# Substitutions in a minibinder against a C-type lectin domain-containing protein

The target was a C-type lectin domain-containing protein from the ananassae subgroup.

Target sequence: MGKVNWHAASSKCGALGGELMVLDDYEDYLKTTMFLKSQGLLASEDWKNSLWAGIHRLGNGVDFRKSKNGEDPFLPWVPGEPNNGNPEEACVAFGNYLKTNGYIDFQCTSENPYVCQHPKIRENYLCIKREYFVETIF

Starting binder, the first reference: GNSSVDVVKPDEKEIVKALKKAKKKKLVLIPVQSKKELIKIIKIIIKIFLKSGADELQIDVTRFYINGDGGALYLIEVVLIDNN

This is the structural model for those sequences.
Amino acid sequence: MGKVNWHAASSKCGALGGELMVLDDYEDYLKTTMFLKSQGLLASEDWKNSLWAGIHRLGNGVDFRKSKNGEDPFLPWVPGEPNNGNPEEACVAFGNYLKTNGYIDFQCTSENPYVCQHPKIRENYLCIKREYFVETIF
Amino acid sequence: GNSSVDVVKPDEKEIVKALKKAKKKKLVLIPVQSKKELIKIIKIIIKIFLKSGADELQIDVTRFYINGDGGALYLIEVVLIDNN
Repeated sequence: MGKVNWHAASSKCGALGGELMVLDDYEDYLKTTMFLKSQGLLASEDWKNSLWAGIHRLGNGVDFRKSKNGEDPFLPWVPGEPNNGNPEEACVAFGNYLKTNGYIDFQCTSENPYVCQHPKIRENYLCIKREYFVETIF
Repeated sequence: GNSSVDVVKPDEKEIVKALKKAKKKKLVLIPVQSKKELIKIIKIIIKIFLKSGADELQIDVTRFYINGDGGALYLIEVVLIDNN
């Protein structure tokens, strides 16, 4: 169950009601990287253990887009990526490579591990201000 | 690490320690492995907030599945805000 091609990983996340992991911005990159490290998912220096992400350029062969909705993603590439010398590397994975955590382009047929996430909600679910909380409770 | 982000075990002593350090702009991340643990840890965070003197508590929760296997993991993101 651990390593599958990009399409299989995307389908399995969809079946769970989620999607392949996508980083929204630099803050999300930082917190998600720290989380993945805490789970031991970025300990391997082997690029084949990079985690499939919900990003590819299969649409037009050039532009990397979110697989869910075609929008432009935030793309924290590992230095030297994407490797434009190999156009067959149309899928994206997140890993630990060259002492850097970031995205790497891979052939979509590569068998890699993956992380599914449920859709992020744009608003904080719980925001408690002292003045309202104390007044309400007491 | 040494930056604005700390990952903390779901243990009350560790959470207290991290939230005391993080009261300006540090993001505290608490991985938990069940809905029961999620609720327990949120209650602990609220208790710490009330004792801390901070002006605002923000909590956000993201659910993950690793390799499509096993149970869900929950990442609790906690920020305490002190406006003084």

All structures and binding outcomes described here were predicted, and none was measured.

## 1. Leu29→Ile and Glu56→Phe

Leu29, in the binder's second strand, lay against target Lys31, while Glu56, in its third strand, touched target Cys127 and Lys129. The prediction for this pair was that binding went down, and the reference stood.

The variant could not be placed reliably on the target, so its contacts were unknown. Branching nearer the backbone at position 29, or the loss of an acid beside a target lysine, could have been responsible.

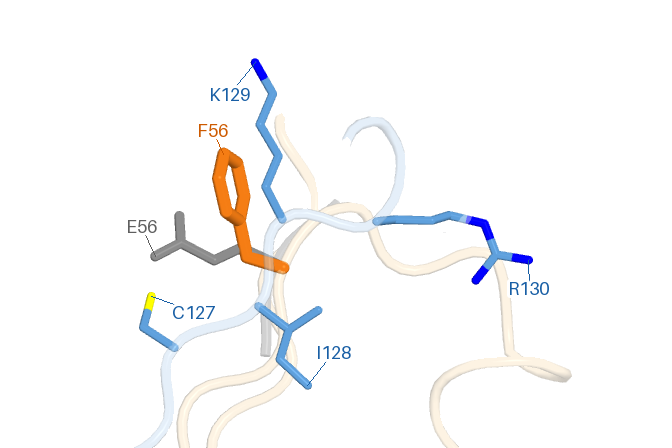
Glu56→Phe beside target Cys127, Ile128, Lys129 and Arg130, with the old side chain gray, the new one orange and target residues blue. Throughout, dashed lines are the polar contacts of just the one model drawn; only those that persist from model to model count as bonds in the text.

## 2. Ile59→Leu and Asn67→Asp

Binder Ile59 rested on target Leu126 and paired with its backbone. Asn67, in a binder loop, touched target Gly2 and Pro113 and hydrogen-bonded to the backbone of Tyr114. Upon these substitutions, the complex was predicted to form less readily, and neither was kept.

No dependable arrangement emerged. Aspartate lacks asparagine's side-chain hydrogen-bond donor, and leucine favors strands less than isoleucine does, so either change might have contributed.

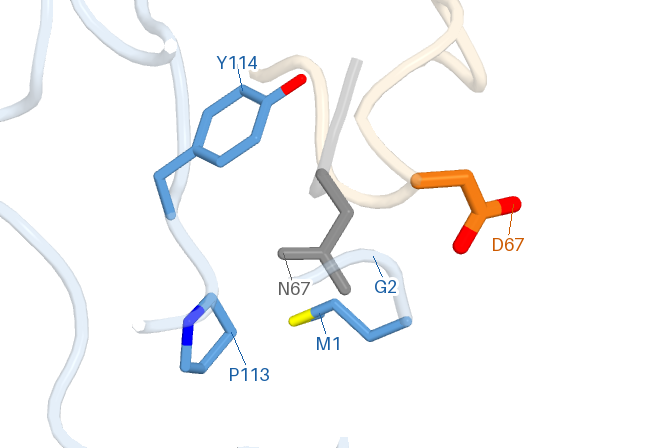
Asn67→Asp with target Met1, Gly2, Pro113 and Tyr114.

## 3. Leu50→Phe and Glu56→Pro

Leu50, in the binder's second helix, touched target Phe133 and made a backbone hydrogen bond to Arg130. Binder Glu56 lay against target Cys127 and Lys129. The binder carrying both substitutions matched the reference in predicted binding and was not adopted.

Its position on the target shifted. Phe50 still met target Phe133, but Pro56 touched target Leu126, binder Ile46 and Leu57 engaged target Tyr125, and binder Phe49 left target Arg130. Proline fits poorly in a regular strand and may have prompted the shift, with new contacts offsetting lost ones.

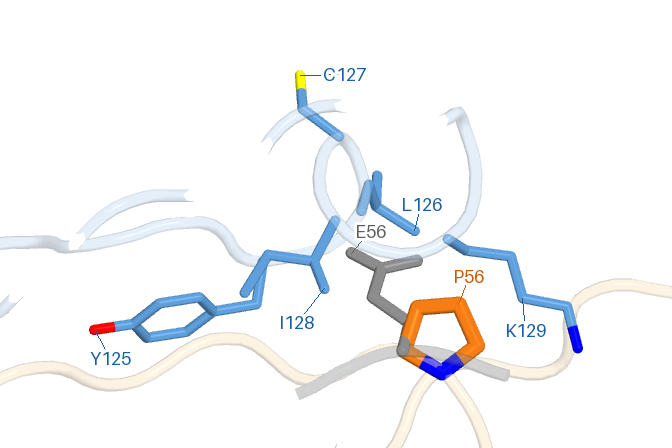
Glu56→Pro with the target segment from Tyr125 to Lys129.

## 4. Leu57→Met and Asp60→Asn

In the binder's third strand, Leu57 paired with target Ile128 and lay against it, while Asp60 only grazed target Asn124 and Tyr125. After both substitutions, computed affinity was level with that of the reference, which was retained.

Met57 preserved leucine's interactions, Asn60 met target Tyr125, and binder Gln58 gained contact with target Cys127. Methionine apparently served as a comparable nonpolar partner, and the added contacts brought no net benefit.

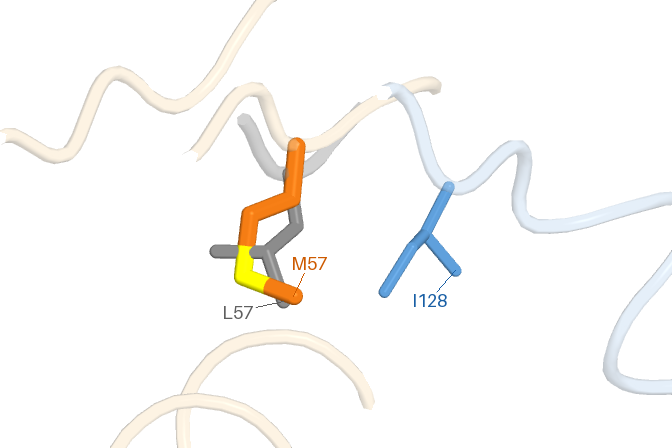
Leu57→Met beside target Ile128.

## 5. Ala54→Ser and Gln58→His

Ala54, in a binder loop, made a backbone hydrogen bond to target Arg130, and Gln58, in the third strand, brushed target Leu126 and Cys127. In predicted binding, these substitutions left the binder on par with the reference, and they were set aside.

Ser54 kept the hydrogen bond, as suits a main-chain interaction. His58 hydrogen-bonded to target Tyr125 and touched both it and Cys127, while binder Glu56 lost its contact with that cysteine. The gains and the loss may have cancelled.

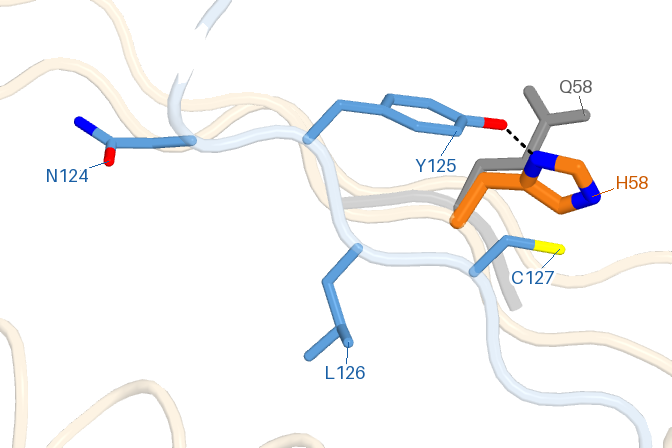
Gln58→His with target Asn124, Tyr125, Leu126 and Cys127.

## 6. Gln58→Asn

Binder Gln58, in marginal contact with target Leu126 and Cys127, was shortened by a methylene group. The computed verdict was that binding stayed flat, so the reference remained.

Like histidine, Asn58 touched and hydrogen-bonded to target Tyr125, and binder Glu56 again parted from target Cys127. A new hydrogen bond often merely replaces one to water, which might explain why neither variant profited.

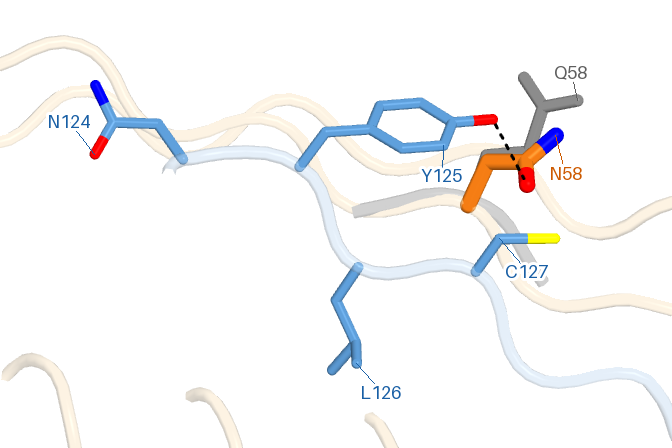
Gln58→Asn with target Asn124, Tyr125, Leu126 and Cys127.

## 7. Glu56→Arg

This substitution reversed the charge of binder Glu56, which touched target Cys127 and Lys129. Upon the change, the modelled complex formed as readily as before, and glutamate was retained.

Arg56 stayed against target Lys129 but lost Cys127. Tolerance of a positive charge beside the lysine suggested that charge mattered little here, making the lost acid a less likely explanation for variant 1.

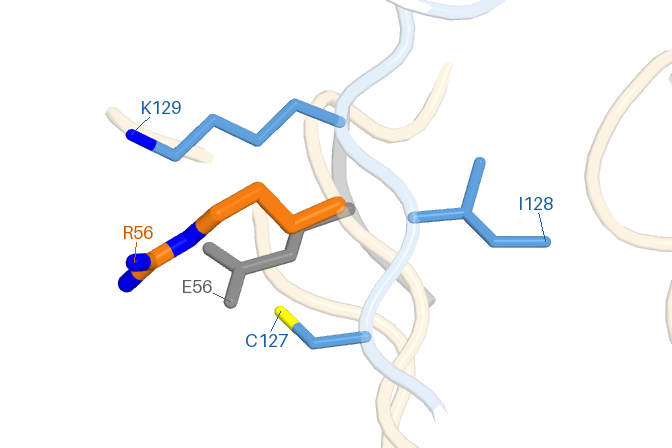
Glu56→Arg with target Cys127, Ile128 and Lys129.

## 8. Leu57→Phe and Phe64→Met

Both positions lay in the binder's third strand, Leu57 against target Ile128 and Phe64 among target Phe35, Val115 and Gln117. The binder carrying this pair was predicted to underperform the reference by a wide margin and was dropped.

No trustworthy model of the complex resulted. A ring at position 57 may have crowded a site that accepted leucine and methionine, or removing the ring at 64 may have left a nonpolar patch poorly filled. The two effects could not be separated.

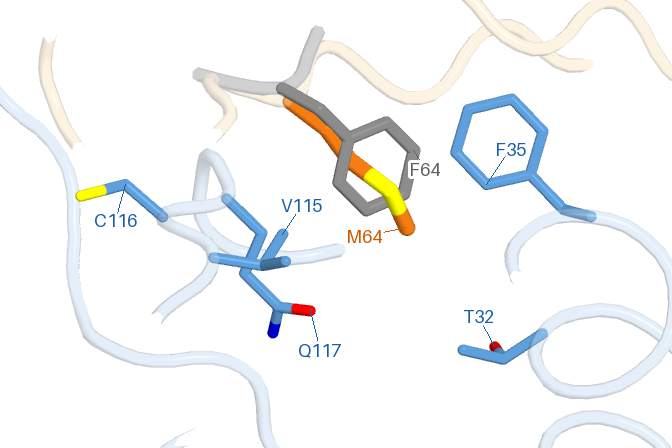
Phe64→Met with target Thr32, Phe35, Val115, Cys116 and Gln117.

## 9. Leu50→Phe and Asn67→Arg

Binder Leu50 touched target Phe133, and binder Asn67 hydrogen-bonded to the backbone of target Tyr114, beside Gly2 and Pro113. After these substitutions, the binder showed a predicted loss in affinity relative to the reference, which stayed in place.

The new contacts could not be established. Because Phe50 had been tolerated in variant 3, Arg67 was the likelier cause, perhaps being too long to reproduce asparagine's bonding. That comparison was tentative, since variant 3 sat differently on the target.

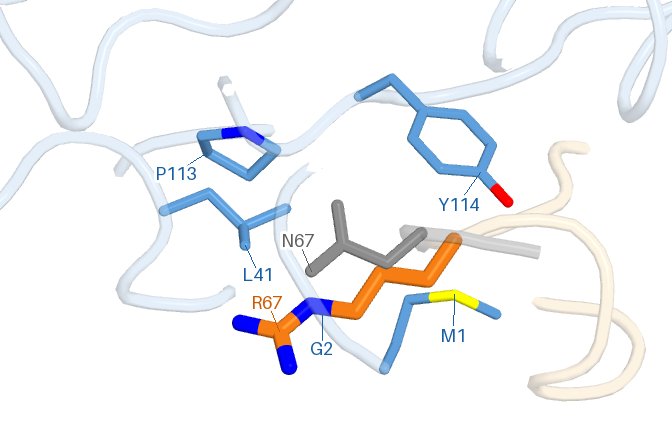
Asn67→Arg with target Met1, Gly2, Leu41, Pro113 and Tyr114.

## 10. Val7→Trp

Val7, in the binder's first strand, rested on Met34 in a target helix. In terms of predicted binding, tryptophan made the binder inferior to the reference, and it was not kept.

The binder's placement was uncertain, but the loss could be assigned to this single substitution. The large, rigid indole probably needed more room than the helix surface allowed.

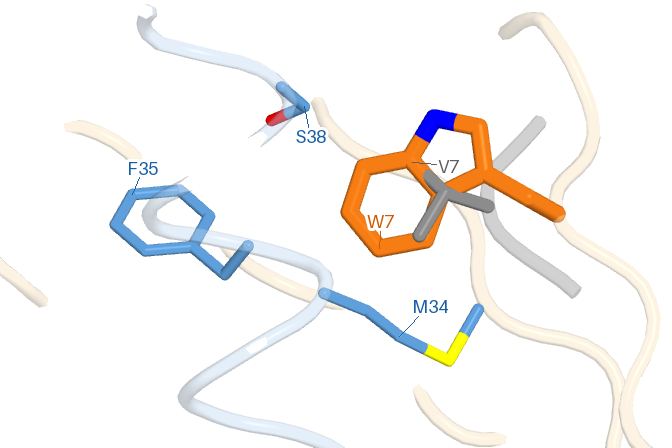
Val7→Trp with target Met34, Phe35 and Ser38.

## 11. Leu29→Tyr and Gly68→Met

Binder Leu29 touched target Lys31, and Gly68, in a binder loop, skimmed target Leu16 and Tyr114. The prediction here was for reduced binding, leaving the reference unchanged.

No reliable contacts were available to explain it. Both substitutions added bulk, and replacing glycine may also have restricted the loop's conformation. Both variants that altered Leu29 fared worse, but each carried a second change.

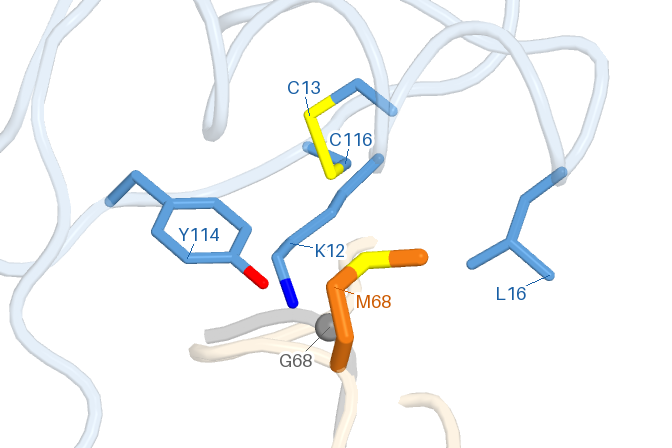
Gly68→Met with target Lys12, Cys13, Leu16, Tyr114 and Cys116.

## 12. Val7→Leu

Binder Val7, in contact with target Met34, was replaced by leucine. Upon this substitution, the complex was predicted to form far more readily, and the variant became the reference.

Leu7 reached target Ser38 as well as Met34, and binder Leu29 also came against that methionine. Taken with variant 10, this suggested a preferred size. Valine seemed too short and tryptophan too bulky, whereas leucine could cover the helix surface without crowding it.

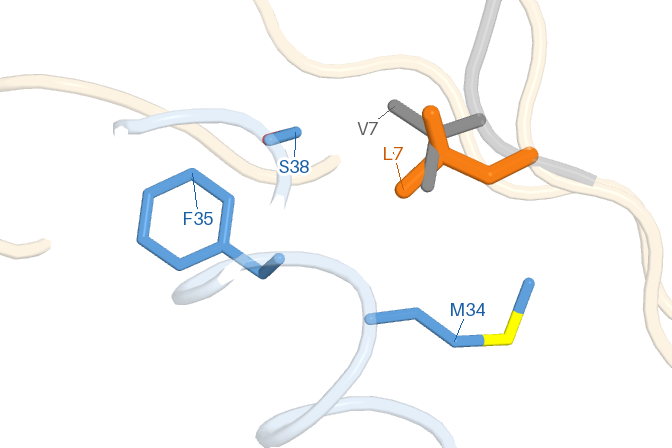
Val7→Leu with target Met34, Phe35 and Ser38.

## 13. Ile59→Asn

Ile59, in the binder's third strand, lay against target Leu126 and paired with its backbone. The binder carrying asparagine here underperformed the new reference in modelled binding, so isoleucine stayed.

Asn59 kept both the pairing and the contact, although binder Gln58 lost touch with target Tyr125. The likely cost was chemical: an amide set against leucine gives up favorable interactions with water and offers little hydrophobic surface in return.

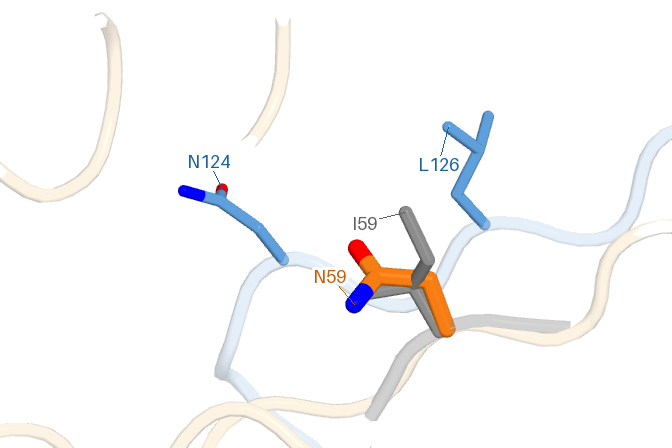
Ile59→Asn with target Asn124 and Leu126.

## 14. Leu73→Val

Leu73, in the binder's fourth strand, touched target Phe35. After its replacement by valine, the binder showed a computed gain in affinity and became the reference, now carrying Leu7 and Val73.

Val73 still met target Phe35, and binder Val61 lost a backbone hydrogen bond to target Asn124, so the contacts did not explain the gain. Valine's preference for β-strands may have steadied the binder's sheet.

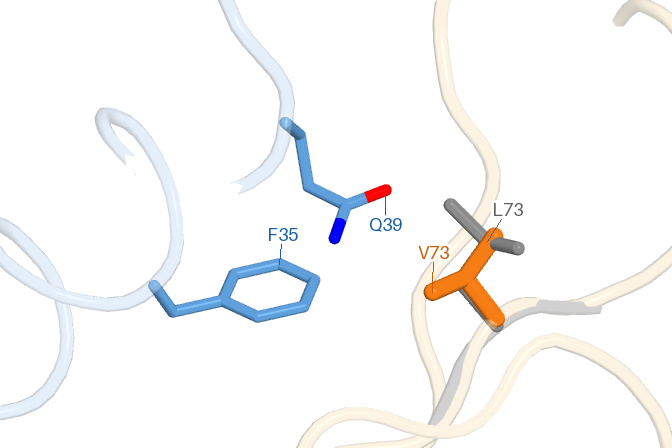
Leu73→Val with target Phe35 and Gln39.

## 15. Asn67→Arg and Glu77→Asp

Binder Asn67 engaged target Gly2, Pro113 and Tyr114. Glu77, in the binder's fourth strand, lay along target Lys31 and formed a salt bridge with it. In expected binding, these substitutions made the binder inferior to the reference, and both were discarded.

Arg67 lost asparagine's interactions and only grazed target Met1. Asp77 kept the salt bridge without the close packing, while binder Ile66 gained contact with target Val115. As in variant 9, losing Asn67 was a plausible cause, though the shorter acid may have contributed.

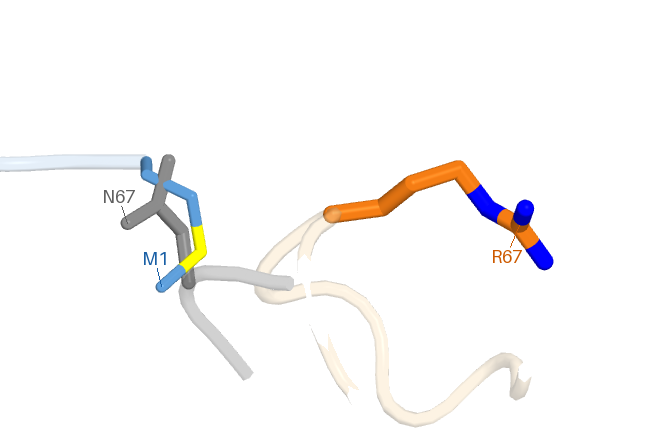
Asn67→Arg near target Met1, with the old binder superimposed on the new pose.

## 16. Val5→Ile and Tyr65→Asp

Val5, in the binder's first strand, touched target Met34. Tyr65, in its third strand, contacted target Leu16, Cys116 and His118 and paired with the cysteine's backbone. The prediction was that binding went up, and both substitutions entered the reference.

Ile5 reached target Leu30 as well as Met34. Asp65 kept the backbone pairing and the contact with target Leu16, and it hydrogen-bonded to target His118, to which binder Arg63 lost a hydrogen bond. Binder Asp60 gained a salt bridge with target Lys120, and binder Gly68 a backbone hydrogen bond to target Tyr114. Fuller nonpolar coverage, the new polar contacts or both could have accounted for the gain.

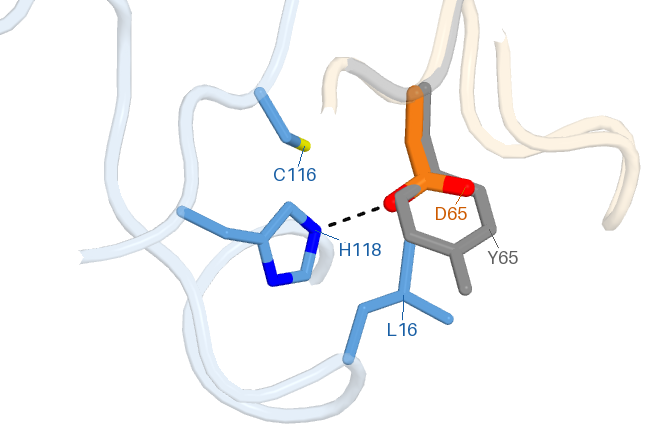
Tyr65→Asp with target Leu16, Cys116 and His118.

## 17. Gln33→Pro

Gln33, in a binder loop, made only glancing contact with target Gln39. Upon its replacement by proline, the complex was predicted to form about as readily, and the reference was retained.

Pro33 had no persistent contact with the target, while binder Thr62 gained a hydrogen bond to target Lys120. The position was probably too peripheral to matter much.

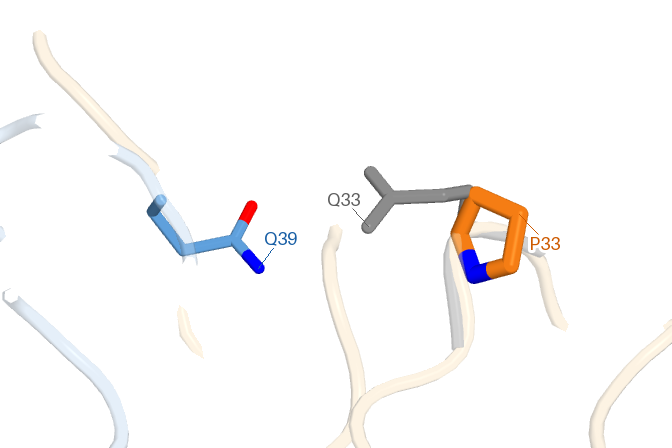
Gln33→Pro near target Gln39.

## The final design and the target's preferences

The best design was variant 16, which carried Val5→Ile, Val7→Leu, Tyr65→Asp and Leu73→Val. It was predicted to bind far better than the starting binder, and its interface was modelled with confidence.

Final sequence: GNSSIDLVKPDEKEIVKALKKAKKKKLVLIPVQSKKELIKIIKIIIKIFLKSGADELQIDVTRFDINGDGGAVYLIEVVLIDNN

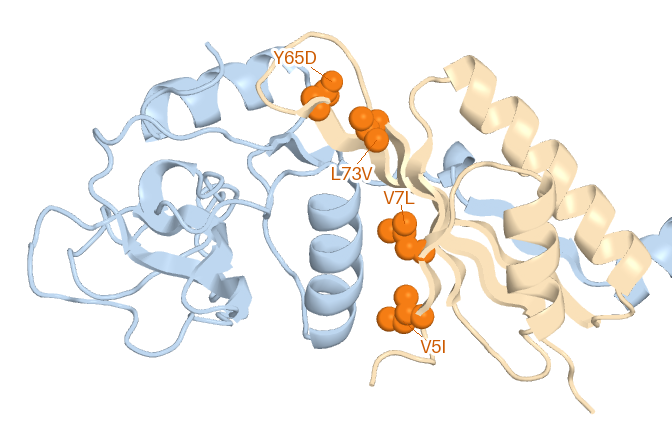
The whole final complex, with the target pale blue, the binder pale orange and side chains that differ from the start as orange spheres.

The predictions favored a binder whose third strand and adjoining loop paired with the target's backbone, along Tyr114 to His118 and Asn124 to Arg130. Nonpolar side chains supported this pairing: leucine or methionine at binder position 57 against target Ile128, Ile59 against target Leu126, and Phe64 against target Phe35 and Val115. Short polar residues completed it, with Asn67 bonding to target Tyr114, Asp65 to target His118 and Asp60 to target Lys120. Nearby, binder Ile46, Phe49 and Leu50 covered target Ile128, Arg130 and Phe133.

Against the target helix bearing Met34 and Phe35, the predictions favored aliphatic side chains of fitting size. Binder Leu7 and Val73 were each supported by a single substitution, and Ile5 only as part of a pair. Binder Glu77 supplied an acid for target Lys31.

The predictions disfavored tryptophan at binder position 7 and a polar amide at 59. Variants replacing binder Leu29, Phe64, Asn67 or Gly68, or placing phenylalanine at 57, also fared worse, though always with a second change. Extra hydrogen bonds from position 58 brought no predicted advantage, and the clearest gain came from matching a nonpolar side chain to the space beside target Met34.